# Mutating a minibinder against L-threonylcarbamoyladenylate synthase

The target is L-threonylcarbamoyladenylate synthase from Williamsoniiplasma.

Target sequence: MLTKEQIAKAVANLKDNKIIILPTDTIYGLSSIVNITNKIRINELKKADKNKELITLFSKYKQLKNVVKIDKEIKKFIKTHQNTTIILKTQNGTIALRRPKRKDLNKIINQVGLIYSTSVNTHGAAPLFSQFELKTFHKTVNLYFDREYNATPSRIFDWENKVWVR

Starting binder: SFKGISDEELRRELREKLERMLSVVVEMARILEREIEKTGSEEVKEVHQNLVEVRWRIIMMIQDLQ

A model of the two together, with the target as the first chain:
């Protein structure tokens, strides 16, 4: 668990539109508040295509009100499938969503709104997860570290096509 | 892919062994991290990166067995 001080600092940096590294309920993630500029910044930092889709984390369904329609069946799926990213159709394309099961992360998301989360790596490389690896990833990206996690990445379900991608 | 293995006991046994392998690879990576901090050796950094890749492949095999 992150400390109260770490949570407050992470919230402040996210509100200041910075990219940071956070623990999640899966692997460590590069995170920012959700907007097109930050999507491009994260993807450039990873040397990936600037338009590559990132996972969006939410804590409360009301945060999705003007983003995507969440019906009763989708809520049931999210409730019954932990550690799972769901891909939903939007007016402008698709969105990859996950609700983390982690109180400290949910406190951050409750205060800042939706955040991106993507693995800490350059595109095509294995994700990093040790404190040493994460601290040395990028000089200007602050790490919020509590412990190493042996968690697998989230599974991915395509709601529209009813298939597991991963 | 382990999706071709339906035997739940076999899947459990494979997962347990992969988790033990993961623990060993993580420990090896920590040993190399300490050496990199001490010497800055580029040769050791390469071996460490190889272990990071192996670690990820083991993690993905574990996920495939869940």

Structures and outcomes alike are computed rather than measured, with each mutation's effect deduced from how a prediction model scores the interface.

## S6R

What does arginine do in place of Ser6, in a binder loop? The score is essentially unchanged. Neither side chain keeps in contact with the target, so the added charge has no evident partner. The starting design remains the incumbent, the best design so far.

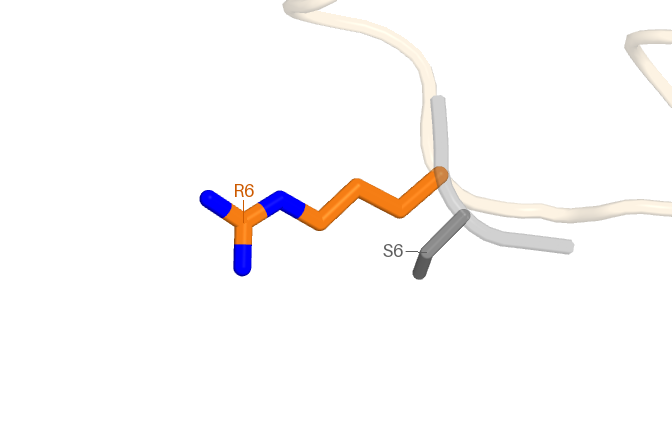
S6R, with the old side chain gray and the new one orange; target residues, blue in other close-ups, are too distant to appear. Dashes in these pictures mark polar contacts in a single prediction; some don't hold up in repeat predictions, and the text doesn't count them.

## E33S+E53F+M60W

How does the binder fare with serine at 33 in helix 1 and aromatics at 53 and 60 in helix 2? This variant is far inferior by the score. In the incumbent, Glu33 hydrogen-bonds to target Ser130, Glu53 to the backbone of target Ala126, and Met60 rests against target Pro153. The variant cannot be placed reliably, leaving lost hydrogen bonds and added bulk as possible causes.

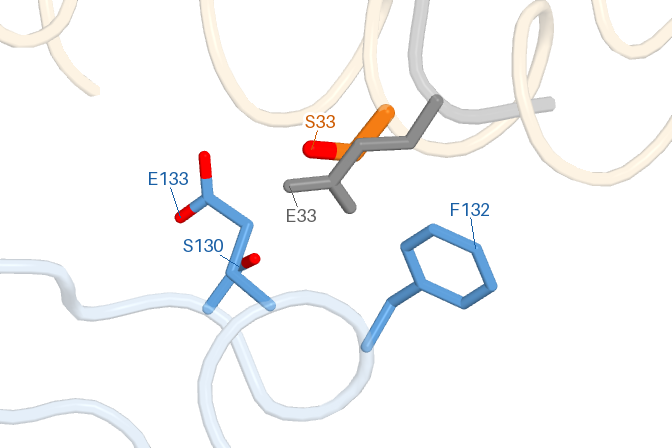
E33S beside target Ser130, Phe132 and Glu133.

## I59L

Does swapping Ile59 in helix 2 for its isomer leucine matter? It is expected to help greatly, and this variant becomes the incumbent. Isoleucine touches target Phe129 and Thr152, while leucine also reaches Asn150 and Ala151. Binder Val26 now meets target Asn150, though binder Gln63 stops packing against target Pro153. Leucine branches one carbon farther from the backbone, which probably fits the same hydrophobic volume more snugly against these target loops.

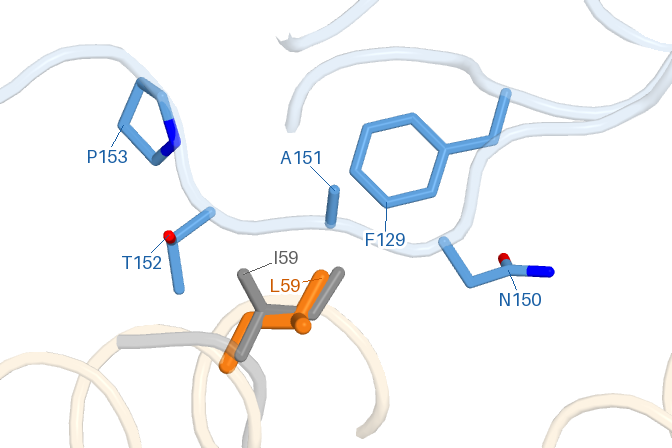
I59L among target Phe129, Asn150, Ala151, Thr152 and Pro153.

## V26L+E37Y+V52A

What about leucine at 26 and tyrosine at 37 in helix 1, with alanine at 52 in helix 2? Together they are expected to hurt badly. Beforehand, binder Val26 lies against target Asn150, binder Glu37 against target Phe132, and binder Val52 only grazes the target. No dependable arrangement emerges afterward, so the damage cannot be traced to one mutation.

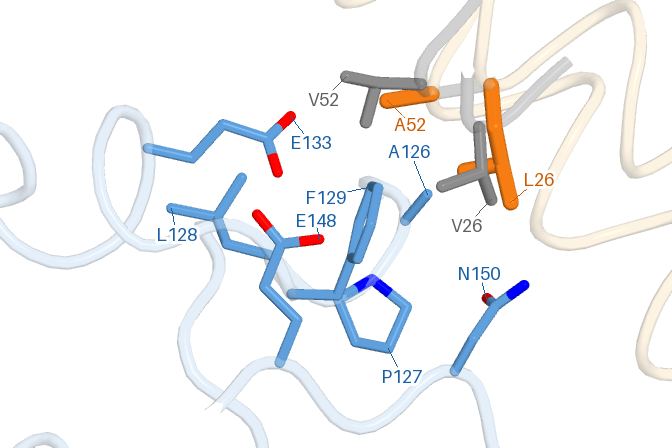
V26L and V52A with target Ala126 through Phe129, Glu133, Glu148 and Asn150.

## V26I

What follows from adding one carbon to binder Val26? By the score, isoleucine is much inferior. It contacts target Phe129 instead of Asn150, and binder Leu59 loses target Ala151. New contacts from binder Glu53 and Gln63 do not compensate. The larger side chain may disturb the fit around Leu59, and valine stays.

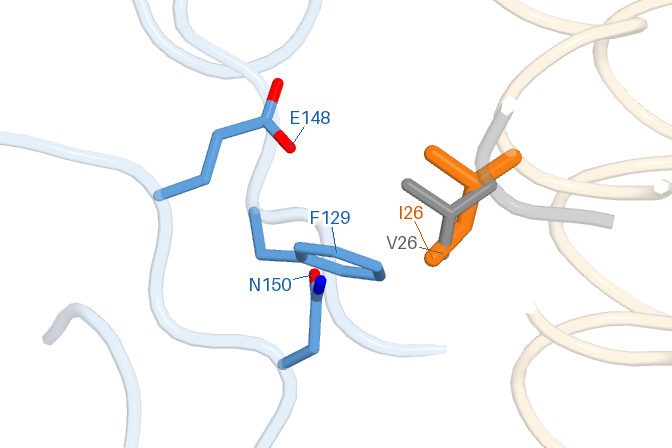
V26I near target Phe129, Glu148 and Asn150.

## E37M

How does methionine compare with Glu37 in helix 1? The two score about level, so the incumbent stands. Both lean on target Phe132, suggesting that this contact relies on the side chain's carbon stretch more than its charge.

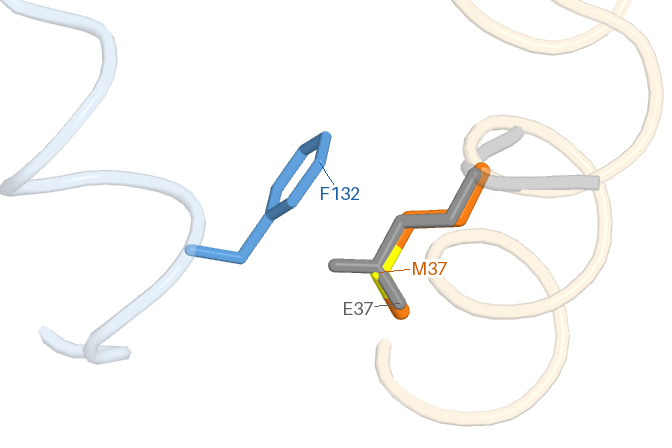
E37M next to target Phe132.

## L59M

What if binder Leu59 becomes methionine? The mutation is expected to hurt substantially. Like the original isoleucine, methionine touches only target Phe129 and Thr152. Binder Val26 also loses target Asn150, and binder Arg55 its hydrogen bond to the backbone of target Pro127. Being hydrophobic seems insufficient here without leucine's shape.

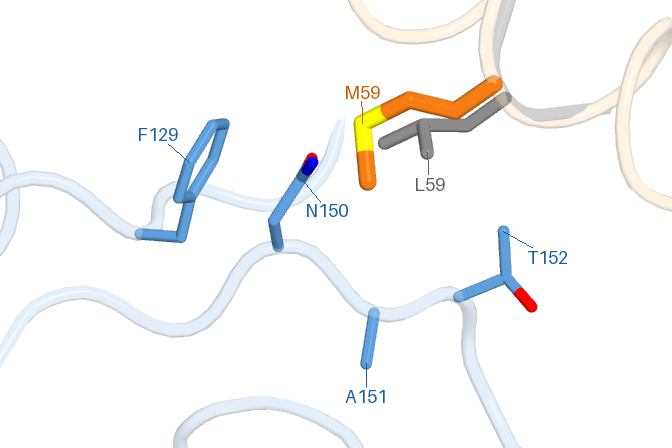
L59M with target Phe129, Asn150, Ala151 and Thr152.

## G4D

Does aspartate in place of the binder's loop residue Gly4 make a difference? It is expected neither to help nor to hurt, and is not kept. The position has no lasting contact with the target in either form.

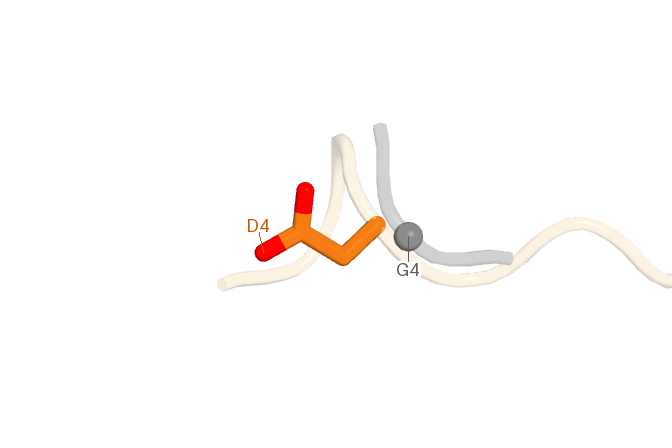
G4D, with no target residue near enough to draw.

## V26H

How does a polar ring serve at binder position 26? Histidine is far inferior by the score. It keeps valine's contact with target Asn150 and adds a hydrogen bond to it, but binder Leu59 loses target Ala151 and Thr152. As with isoleucine, extra bulk at 26 appears to cost packing at 59, which the new bond does not repay.

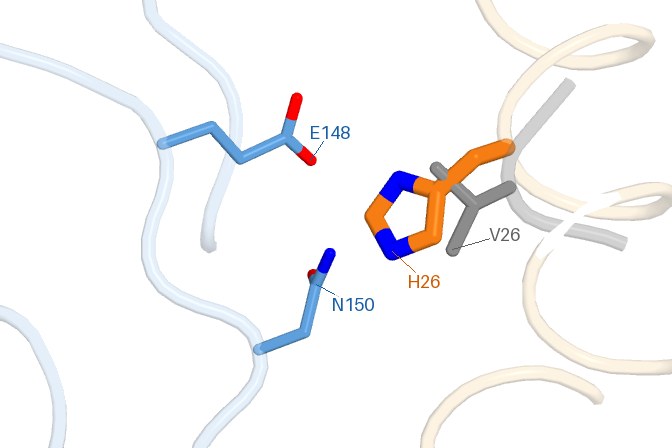
V26H beside target Glu148 and Asn150.

## L22Y+H48K+L59F

What comes of tyrosine at 22 in helix 1, plus lysine at 48 and phenylalanine at 59 in helix 2? The combination is expected to hurt severely. The incumbent's Leu22 just brushes target Asn150, and its His48 sits against target Phe132 and Glu133. A ring may be too large for the space binder Leu59 fills, but the variant's placement is too uncertain to tell.

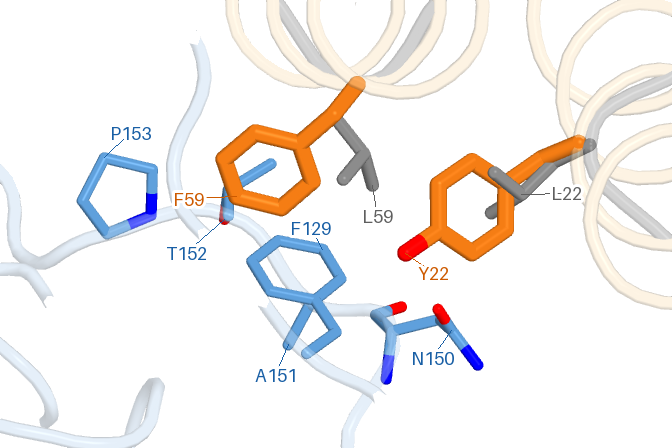
L59F and L22Y overlaid on the incumbent's pose, with target Phe129 and Asn150 through Pro153.

## I36Y+W56D+L59H

And tyrosine at 36 in helix 1, with aspartate at 56 and histidine at 59 in helix 2? This variant is greatly inferior by the score. Before the change, binder Ile36 touches target Phe132, and binder Trp56 spans target Ala126, Pro127, Phe129 and Pro153. Making both 56 and 59 polar plausibly dismantles a hydrophobic patch, although there is no trustworthy model of the new contacts.

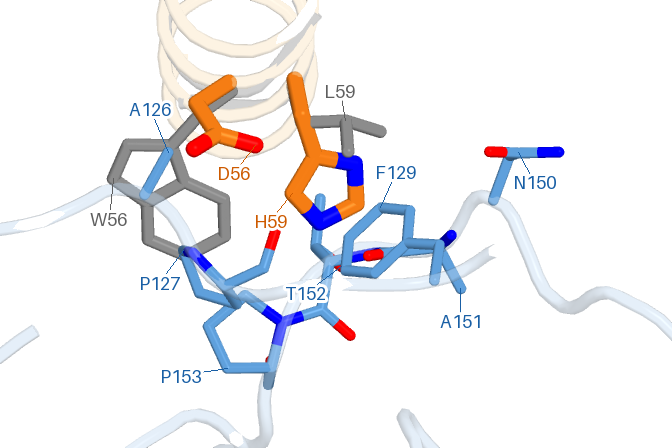
L59H and W56D overlaid on the incumbent's pose, with target Ala126, Pro127, Phe129 and Asn150 through Pro153.

## H48A+R55W+Q63L

What happens when three polar residues in helix 2 turn hydrophobic? They are expected to hurt a great deal. Gone are the groups that let binder Arg55 form a salt bridge with target Glu133 and bond to the target backbone at Pro127, and binder Gln63 bond to it at Pro153. Alanine also removes the ring of binder His48. Any of these losses could matter, and the model finds no convincing fit.

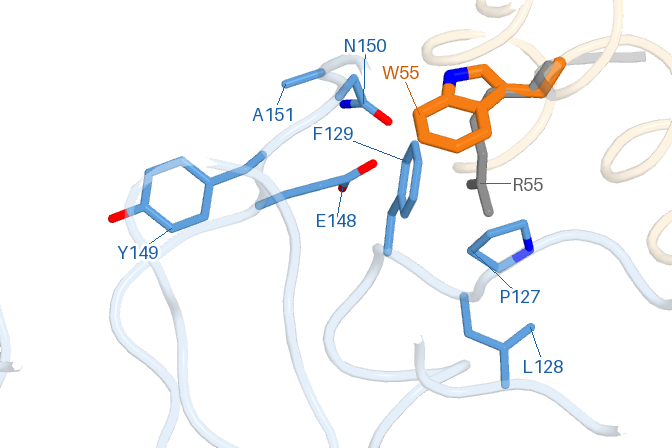
R55W overlaid on the incumbent's pose, with target Pro127 through Phe129 and Glu148 through Ala151.

## I36W

How does tryptophan do in place of Ile36 in helix 1? It is inferior by the score. Both touch target Phe132, but with tryptophan present, binder His48 loses that ring while gaining a hydrogen bond to target Glu133. Binder Val26 and Leu59 lose target Asn150 and Thr152, respectively, hinting that the bulk shifts the binder.

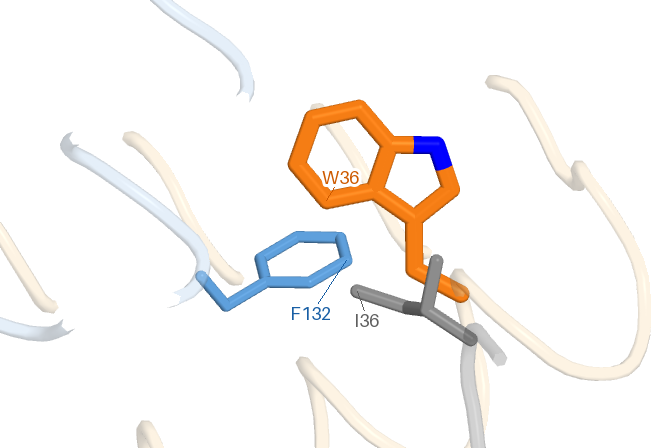
I36W against target Phe132.

## E33L+I36L+E53I

What do leucines at 33 and 36 in helix 1 and isoleucine at 53 in helix 2 bring? The set is expected to hurt considerably. Binder positions 33 and 53 lose their hydrogen bonds to target Ser130 and Ala126, and position 36 leaves target Phe132. Binder Arg55 trades target Pro127 and Glu133 for Tyr149 and Asn150. The glutamates may help align the binder, though this variant isolates neither.

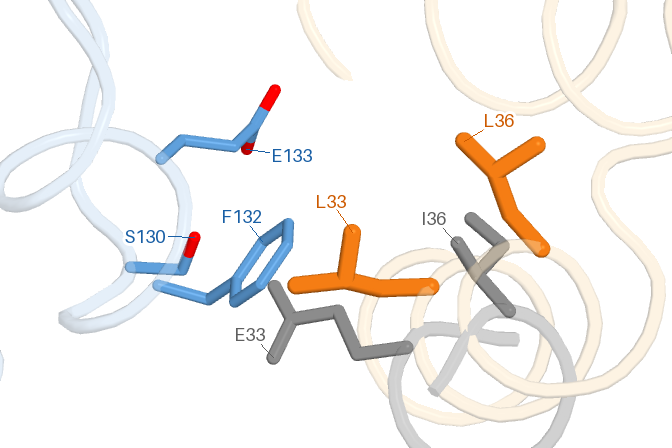
E33L and I36L near target Ser130, Phe132 and Glu133.

## E27R+R30H+L32A

What is the effect of arginine at 27, histidine at 30 and alanine at 32, all in helix 1? The variant is superior by the score and becomes the incumbent. Binder Arg30's salt bridge with target Glu148 gives way to a hydrogen bond and packing from His30, while binder His48 gains a hydrogen bond to target Glu133. Positions 27 and 32 make no steady target contact before or after. Histidine may fit Glu148 more closely, but the credit belongs to the three together.

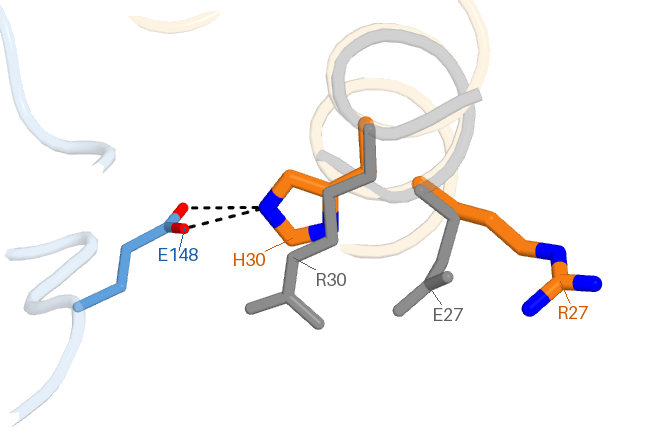
R30H and E27R with target Glu148.

## E33H

How does histidine fare in place of Glu33 in helix 1? It is expected to hurt markedly, and glutamate stays. Histidine removes a negative charge near target Glu133 and still touches target Phe132, but forfeits the hydrogen bond to target Ser130. Binder Ile36 and Glu37 both come away from Phe132, despite new contacts from helix 2 elsewhere. The Ser130 bond may outweigh the charge repulsion.

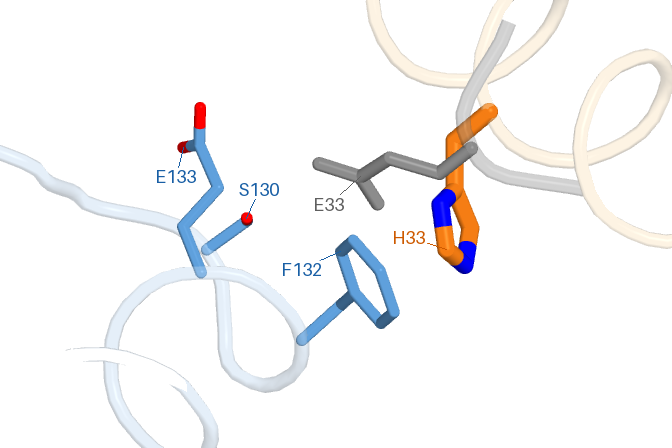
E33H beside target Ser130, Phe132 and Glu133.

## What this target wants from a binder

The best design carries E27R+R30H+L32A+I59L. It is far superior to the start by the score, and its interface is predicted with confidence.

Final binder: SFKGISDEELRRELREKLERMLSVVVRMAHIAEREIEKTGSEEVKEVHQNLVEVRWRILMMIQDLQ

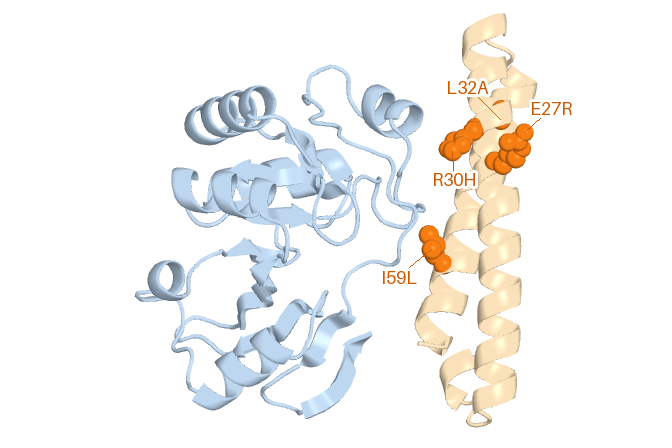
The final complex, with the target pale blue, the binder pale orange and the side chains changed by E27R+R30H+L32A+I59L as orange spheres.

The predictions favor a closely fitted hydrophobic patch against target Phe129 and Asn150 through Pro153. The clearest preferences are leucine at binder position 59 and a compact valine at 26. Binder Trp56 and Met60 extend the patch, though neither is tested alone. Against target Phe132, isoleucine is preferred to tryptophan at binder position 36, while 37 accepts glutamate or methionine.

Around that packing, the favored design keeps polar side chains. Its Glu33 bonds to target Ser130, its His30 to target Glu148, and its His48 and Arg55 to target Glu133. Binder Glu53, Arg55 and Gln63 bond to the backbone of the target's loops. Of these, only Glu33 is tested by itself.

The predictions argue against enlarging binder positions 26 or 36, replacing Leu59, or stripping out the polar anchors. They favor preserving the fit around Leu59, even over gaining a hydrogen bond elsewhere.